The target is a 4-vinyl reductase (4VR) domain-containing protein from a Planctomycetota bacterium, and the binder is a 126-residue nanobody.

Target sequence: MFKAFKATSSEVEVDGRTVLAVTSGILVADVARELLESVGMVDIKPDGWYVQQMWLDAYRRIHDYLGADTLYSIGRRIPYSAQFPDEKMFDVPSALESIDVAYHMAHRGGEIGHYKYVEAGFDHYEIHCDNPYANEFDLGIIVSLVERFRGRLQFDVRYKQAAANPDEDNACVVEIVRV

Starting nanobody: QVQLVESGGGLVQAGDSLRLSCAASGRTSGLLAAGWFRQALGKEREFVAVIRWFDGSTYYTDSVKGRFTISRDNAKNTVYLQMNSLKPEDTAVYYCARSYSYNLRVLQSPEAYNYWGQGTQVTVSS

Here is the predicted structure of the unmutated complex.
């Protein structure tokens, strides 16, 4: 069980490619970069490693100053900024399954939670999110991948279960359903 | 629970404008869309417009395209419908609605919406 914006320890690190999602491809990138700098995150390199709690502190400031819309937008950039197992991603279920793999590639040094893929039925998928990142960010990642890999198919995306009190339990379930 | 309260309806003449507002209160986390529907006397409730909350994507029924604009204000958790060049056939009770669904095609159906306002009357005289 994870609390929103709280790393499990000071030893957990996040890779620079993930952090760099805030610096390109979103409308408010300049302000988001200033908020990163306000917690000491400057000169981020794609191959660098940074204390996850510093990233989560900046992430909370982005939430508080720029709103959940911005966290959703950053989430949509993650599949283009972070490392994903691209060669294993060819349709919606394979792309969704890759989220947890990419998540664990982007972090090190301790417990980070997960994005657990569940096939709930034919053309009916769930992502069980239990991690310190905002539910809107998780949604952005999922929507981005669904849009990229759906081809001509149509899917709905919605919360099956949203976090009621993210400061105590940030887990959510997002479902993806062929329509 | 989520409560939705519409305002801004009234009686106007053809060609006039009105702006409807719909303020949401309660636990709104997880709501991904807001829409407007209308119901004329003796008719079924029909789709008017929808906005996807976080990215602002919109879709409109054909009869209001170019005349109506849906928008939202995140800070006030409020959705708006700006109605210009009003016609007598726009006369209806207007309902706002909110949904956990993302897909704009799904969101054209009233069944996709989880919370509804009580409606505001718009009457357009010739």
């Amino acid at each position: 069980m994870f609390k929103a914006f709280k790393a499990t320890s000071s030893e957990v690190e996040v890779d620079g490619r993930t952090v760099l999602a805030v610096t390109s491809g979103i409308l408010v990138a300049d302000v988001a970069r200033e908020l990163l700098e306000s917690v000491g995150m400057v000169d981020i390199k794609p191959d660098g490693w940074y204390v996850q709690q510093m990233w989560l502190d900046a992430y909370r400031r982005i939430h508080d100053y720029l709103g959940a819309d911005t966290l959703y937008s950053i989430g949509r950039r993650i599949p283009y900024s972070a490392q994903f197992p691209d060669e294993k991603m060819f349709d919606v279920p394979s792309a969704l399954e890759s989220i947890d793999v990419a998540y664990h590639m982007a972090h090190r040094g301790g417990e980070i939670g997960h994005y657990k893929y569940v096939e709930a039925g034919f053309d009916h998928y769930e992502i069980h999110c239990d991690n310190p990142y905002a539910n809107e960010f998780d949604l952005g990642i999922i929507v981005s991948l669904v849009e990229r890999f759906r081809g001509r198919l149509q899917f709905d995306v919605r919360y099956k279960q949203a976090a009621a009190n993210p400061d105590e339990d940030n887990a959510c379930v997002v479902e993806i359903v062929r329509v | 629970q989520v409560q939705l309260v519409e305002s801004g309806g009234g009686l106007v003449q053809a060609g006039d404008s009105l702006r409807l507002s719909c303020a949401a209160s309660g636990r709104t986390s997880g709501l991904l869309a807001a829409g407007w529907f209308r119901q004329a006397l003796g008719k079924e409730r029909e789709f008017v417009a929808v906005i996807r909350w976080f990215d602002g994507s919109t879709y409109y029924t054909d009869s209001v395209k170019g005349r109506f604009t849906i928008s939202r204000d995140n800070a006030k958790n409020t959705v708006y419908l700006q109605m210009n060049s009003l016609k007598p056939e726009d006369t209806a009770v207007y309902y706002c609605a909110r949904s956990y669904s993302y897909n704009l095609r799904v969101l054209q159906s009233p069944e996709a919406y989880n919370y509804w306002g009580q409606g505001t009357q718009v009457t357009v005289s010739s």

Numbering is sequential along each chain, with no antibody scheme. The target site combines a helical surface, including Tyr72, Leu139, Val143 and Glu147, with a strand from Phe155 to Tyr159 and nearby loops. All structures and outcomes here are computed predictions, not measurements. Each design modifies the baseline, the best design so far, initially the starting nanobody.

## Design 1

CDR3 takes valine in place of Tyr100, which grazes target residues Val157 to Tyr159, and tyrosine in place of Ser101, which hydrogen-bonds to target Asp156. Compared with the baseline, the pair is predicted to reduce affinity sharply. No reliable pose emerges. Tyrosine may be too bulky to reproduce serine's bond, though either replacement could be responsible.

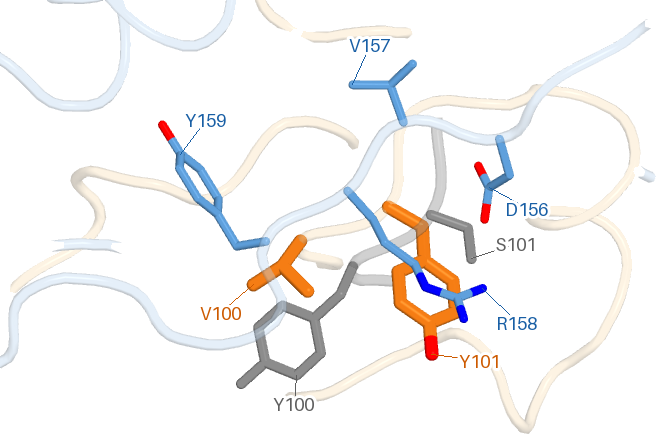
Tyrosine in place of Ser101 and valine in place of Tyr100 near target Asp156 to Tyr159, with old side chains gray, new ones orange and target residues blue. Here and below, any dashes link polar atoms that lie close in one sampled model; the description keeps to bonds found in a majority of the models.

## Design 2

CDR1 takes aspartate in place of Gly30, which brushes target Tyr159, and proline in place of Leu32, which rests against target Leu139 and Tyr159. Probably, this leaves the nanobody binding far less tightly. Its position is unresolved, but losing glycine's flexibility and adding rigid proline could distort the loop.

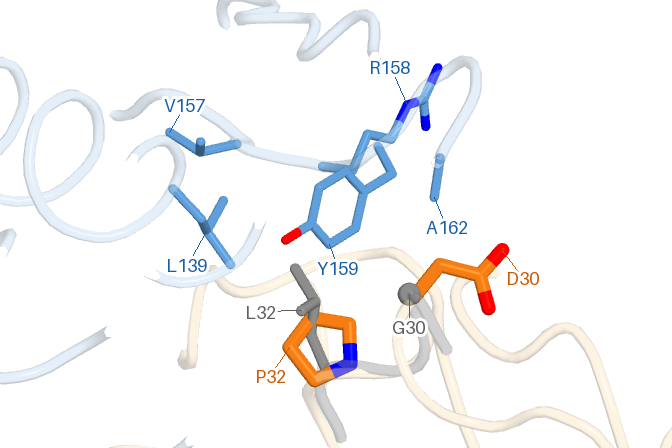
Proline in place of Leu32 and aspartate in place of Gly30, near target Leu139 and Tyr159.

## Design 3

This design has alanine in place of Phe54, glycine in place of Asp55 and alanine in place of Arg105. Phe54, in CDR2, covers target Ala68, Asp69, Tyr72 and Glu136; Asp55 skims target Tyr72; Arg105, in CDR3, meets target Gln154. Swap these in and the predicted result is a much weaker binder. No dependable complex forms, plausibly because so much contact surface is removed.

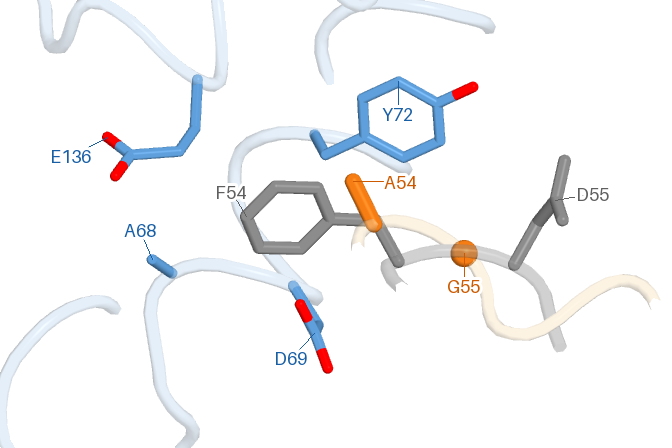
Alanine in place of Phe54 and glycine in place of Asp55, near target Asp69 and Tyr72.

## Design 4

Aspartate goes in place of Phe54, on the target helices, and valine in place of Asn103, which hydrogen-bonds to target Gln154, Phe155 and Asp156. Once both replacements are made, the nanobody is expected to grip far more loosely than the baseline. The pose is uncertain. Target Asp69 and Glu136 may repel the aspartate, and valine's side chain cannot hydrogen-bond.

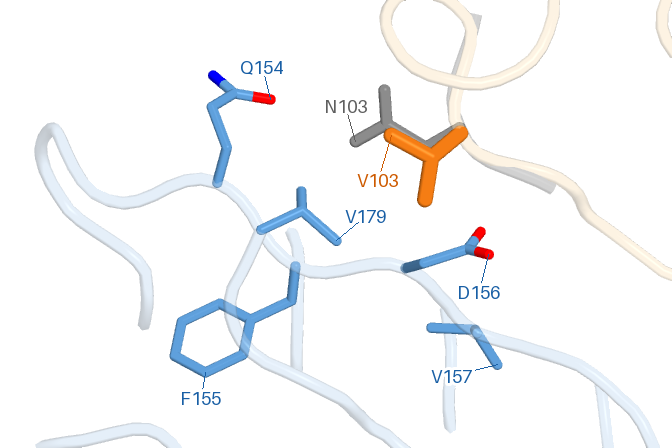
Valine in place of Asn103, overlaid on the earlier pose beside target Gln154, Phe155 and Asp156.

## Design 5

Tyrosine goes in place of Arg27, a CDR1 residue just reaching target Ala164, and asparagine in place of Val106, a CDR3 residue against target Val179. Under these replacements, the modelled interface becomes much weaker. There is no trustworthy pose, but polar asparagine may be a poor partner for that nonpolar contact.

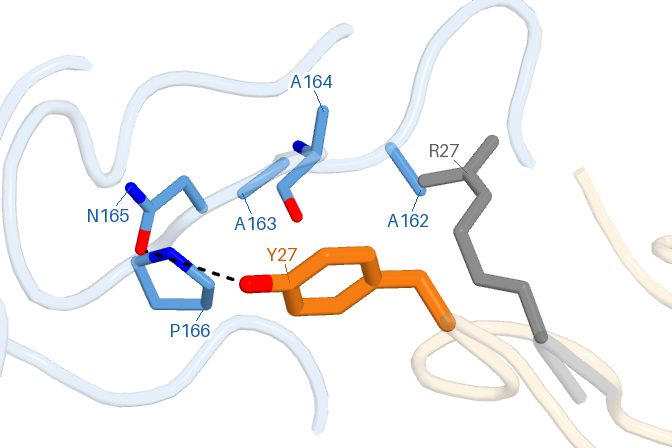
Tyrosine in place of Arg27, near target Ala162 to Pro166.

## Design 6

CDR2 takes serine in place of Phe54, which covers the helical patch around target Tyr72, and asparagine in place of Asp55, which grazes that tyrosine. Relative to the baseline, this is predicted to reduce affinity greatly. The nanobody finds no clear placement. Losing the ring seems the likelier cause, although the replacements are not tested separately.

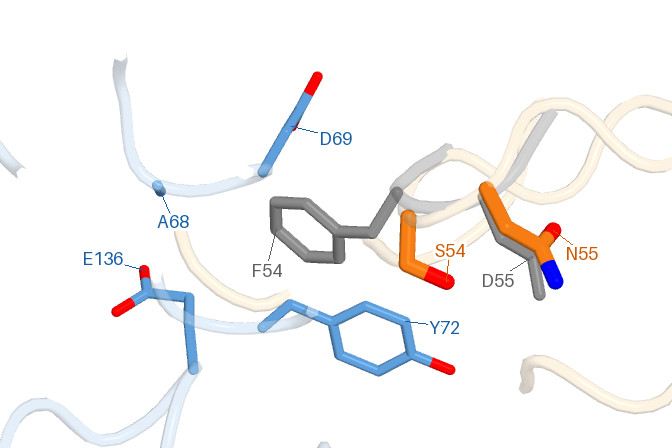
Serine in place of Phe54 and asparagine in place of Asp55, overlaid on the earlier pose near target Tyr72 and Glu136.

## Design 7

Methionine goes in place of Leu32, which contacts target Leu139 and Tyr159, and tryptophan in place of Tyr102. That CDR3 tyrosine lies against target Val143 and Val157, hydrogen-bonds to Glu147, and bonds through its backbone to Asp156 and Val157. The pair probably leaves the nanobody binding far more tightly, and this design becomes the baseline.

Trp102 keeps the backbone bonds and valine contacts, presses against target Glu147 and hydrogen-bonds to target Tyr72. Met32 adds contact with target Arg158. Binder Asp55 now packs against and hydrogen-bonds to Tyr72, while binder Phe54 trades target Ala68 for Leu139. The larger ring may better fill the space between helices and strand, though methionine could contribute.

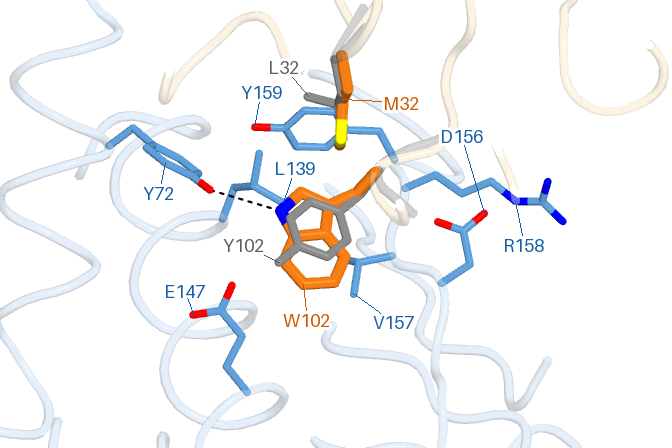
Tryptophan in place of Tyr102 and methionine in place of Leu32, near target Tyr72, Leu139, Glu147 and Val157.

## Design 8

Tyrosine goes in place of Asn103, which hydrogen-bonds along target Gln154 to Asp156, and serine in place of Arg105, which leans on Gln154. Swap them in and the nanobody ends up a far weaker binder in the prediction. No convincing pose remains. A bulky ring may not fit where asparagine makes its short polar contacts.

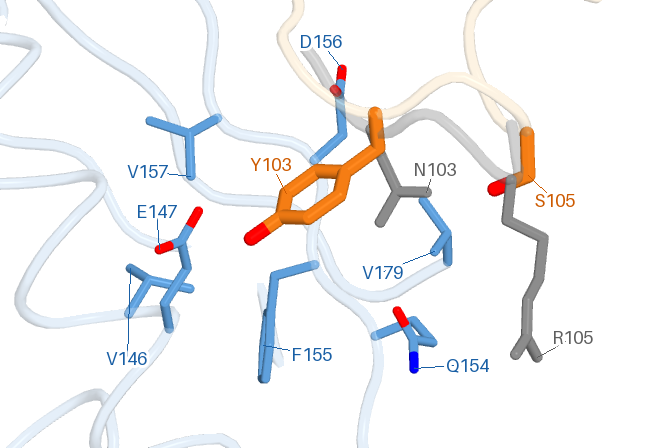
Tyrosine in place of Asn103 and serine in place of Arg105, near target Gln154 to Val157.

## Design 9

The replacements are methionine in place of Phe54, threonine in place of Ser101 and leucine in place of Val106. The old residues engage the target's helical patch, Asp156 and Val179, respectively. Once these are made, the computed grip is much looser than the baseline's.

Met54 reaches target Ala68 but loses Leu139, Thr101 loses the hydrogen bond to target Asp156, and Leu106 adds contact with that aspartate. Binder Trp102 loses its bonds to target Tyr72 and Val157, and binder Arg105 leaves target Gln154. Added bulk in CDR3 may be shifting it off the strand.

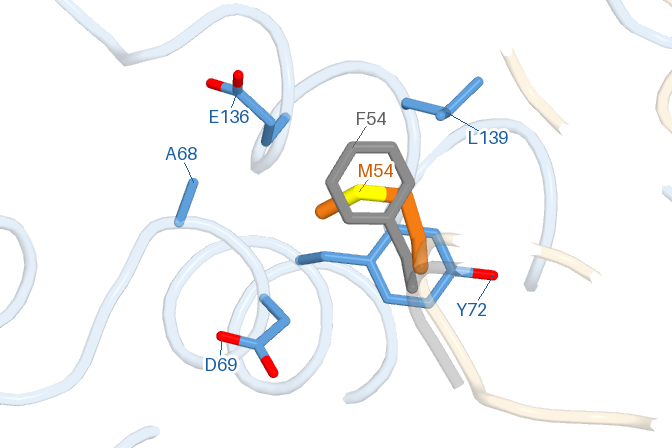
Methionine in place of Phe54, near target Ala68, Tyr72 and Leu139.

## Design 10

Glycine goes in place of Met32, which touches target Leu139, Arg158 and Tyr159, and asparagine in place of Phe54, which touches target Asp69, Tyr72, Glu136 and Leu139. Under this pair, the interface is expected to become far weaker. The complex cannot be placed reliably, perhaps because both hydrophobic partners of Leu139 are gone.

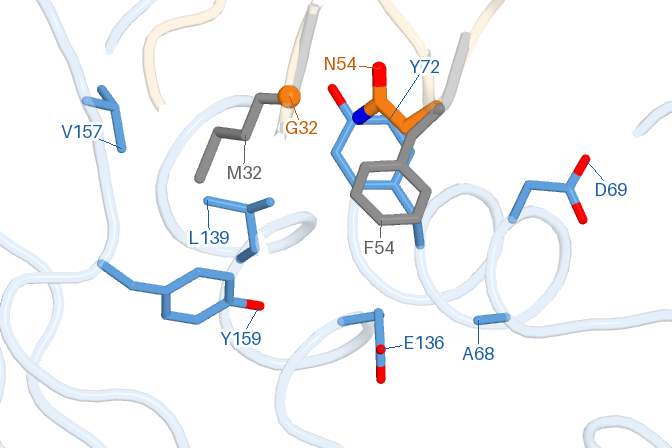
Asparagine in place of Phe54 and glycine in place of Met32, overlaid on the earlier pose near target Tyr72, Leu139 and Tyr159.

## Design 11

This design has leucine in place of Met32, serine in place of Tyr100 and leucine in place of Trp102. Met32 spans target Leu139, Arg158 and Tyr159, Tyr100 skims the strand, and Trp102 bridges strand and helices. Compared with the baseline, the set is predicted to reduce affinity.

Leu32 loses target Arg158, and Ser100 stays peripheral. Leu102 keeps the backbone bonds but loses target Tyr72, Val143 and Glu147, suggesting it is too small to bridge the site. Binder Arg52 also nears target Arg76, a possible repulsion.

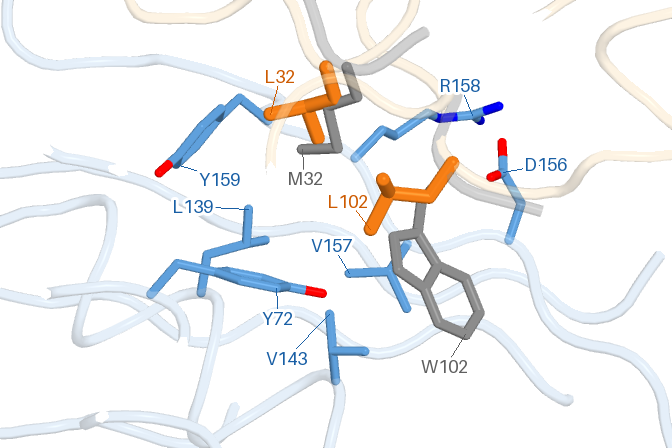
Leucine in place of both Trp102 and Met32, near target Tyr72, Leu139, Val143 and Val157.

## Design 12

Methionine goes in place of Gly30, at the edge of target Tyr159, and asparagine in place of Ser101, the hydrogen-bond partner of target Asp156. Probably, the nanobody now binds much less tightly. No pose is credible. As in designs 1 and 9, position 101 may lack room for anything larger than serine.

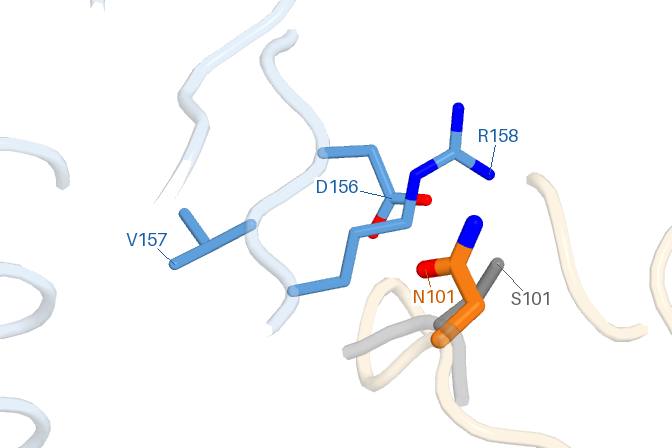
Asparagine in place of Ser101, overlaid on the earlier pose near target Asp156 to Arg158.

## Design 13

Isoleucine goes in place of Met32, which contacts target Leu139, Arg158 and Tyr159, and glutamate in place of Asp55, which bonds to target Tyr72. Swap these in and the nanobody is predicted to be a stronger binder. Both carry into the new baseline.

Ile32 keeps Leu139 and Tyr159, Glu55 keeps the Tyr72 bond, and binder Phe54 regains target Ala68. Hydrogen bonds from binder Asn74 to target Asp69 and binder Trp102 to target Tyr72 disappear, so the contacts do not clearly explain the gain.

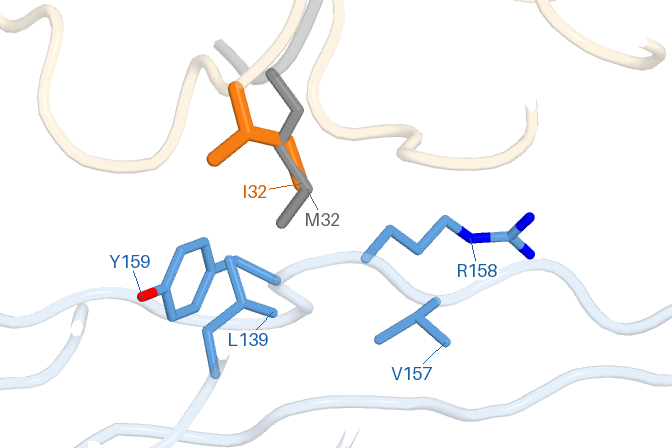
Isoleucine in place of Met32, near target Leu139 and Tyr159.

## Design 14

Histidine goes in place of both Arg52 and Trp102, and valine in place of Phe54. Arg52 now only brushes target Glu147, Phe54 covers the helical patch, and Trp102 lies against target Val143, Glu147 and Val157. Once these replacements are made, the modelled grip is far looser than the baseline's. No settled pose appears, and shrinking both large aromatic residues likely leaves gaps.

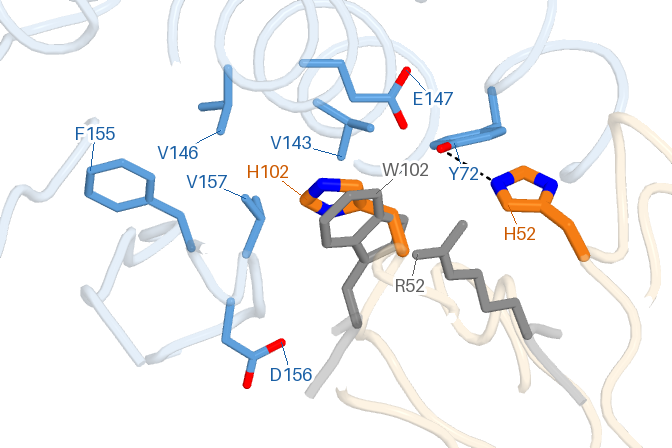
Histidine in place of both Trp102 and Arg52, near target Tyr72, Val143 and Glu147.

## Design 15

The replacements are serine in place of Gly30, tyrosine in place of Phe54 and methionine in place of Tyr100. Gly30 grazes target Tyr159 and Ala162, Phe54 covers the helical patch, and Tyr100 skims the strand. Under this set, the predicted interface becomes stronger, and all are kept.

Ser30 now rests against target Tyr159, Tyr54 retains phenylalanine's contacts, and Met100 remains marginal. Extra packing with the aromatic ring preserved may explain the gain, but no single replacement can be credited.

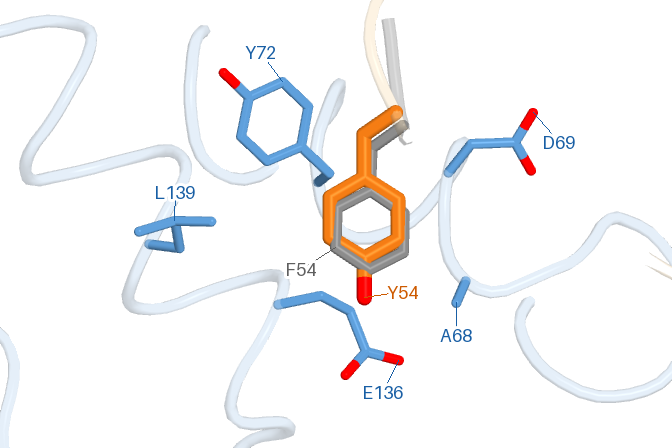
Tyrosine in place of Phe54, near target Ala68, Asp69, Tyr72, Glu136 and Leu139.

## What the predictions favor

Design 15 is the best overall, with a confidently modelled interface and much stronger predicted binding than the start.

Final nanobody: QVQLVESGGGLVQAGDSLRLSCAASGRTSSLIAAGWFRQALGKEREFVAVIRWYEGSTYYTDSVKGRFTISRDNAKNTVYLQMNSLKPEDTAVYYCARSMSWNLRVLQSPEAYNYWGQGTQVTVSS

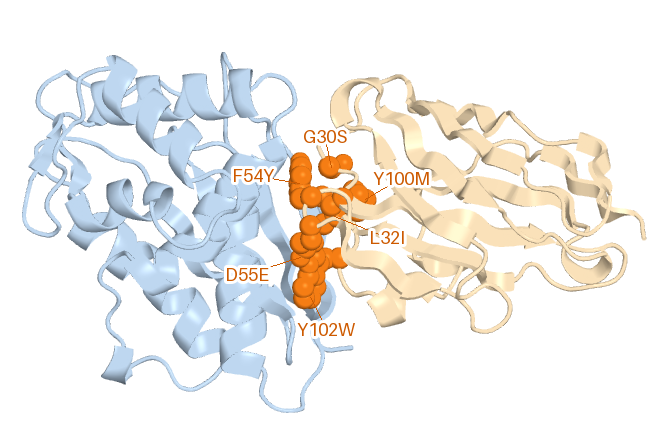
The final complex, with the target pale blue, the binder pale orange and side chains that differ from the start as orange spheres.

The predictions favor large aromatics at two binder positions: tyrosine or phenylalanine at 54 on the target helices, and tryptophan at 102 against target Val143, Glu147 and Val157. Binder position 32 suits a hydrophobic residue such as isoleucine against target Leu139 and Tyr159, with a small residue at 30. Binder Glu55 hydrogen-bonds to target Tyr72 and forms a salt bridge with Arg76, despite lying near the like-charged Glu147.

Along the target strand, the favored designs keep binder Ser101, Asn103 and the backbone bonds of 102, flanked by Arg105 and Val106, while position 100 can accept methionine. Because replacements always come in groups, individual preferences remain inferences. The predictions argue against removing the ring at 54, shrinking 102, placing glycine or proline at 32, or enlarging the small polar residues at 101 and 103.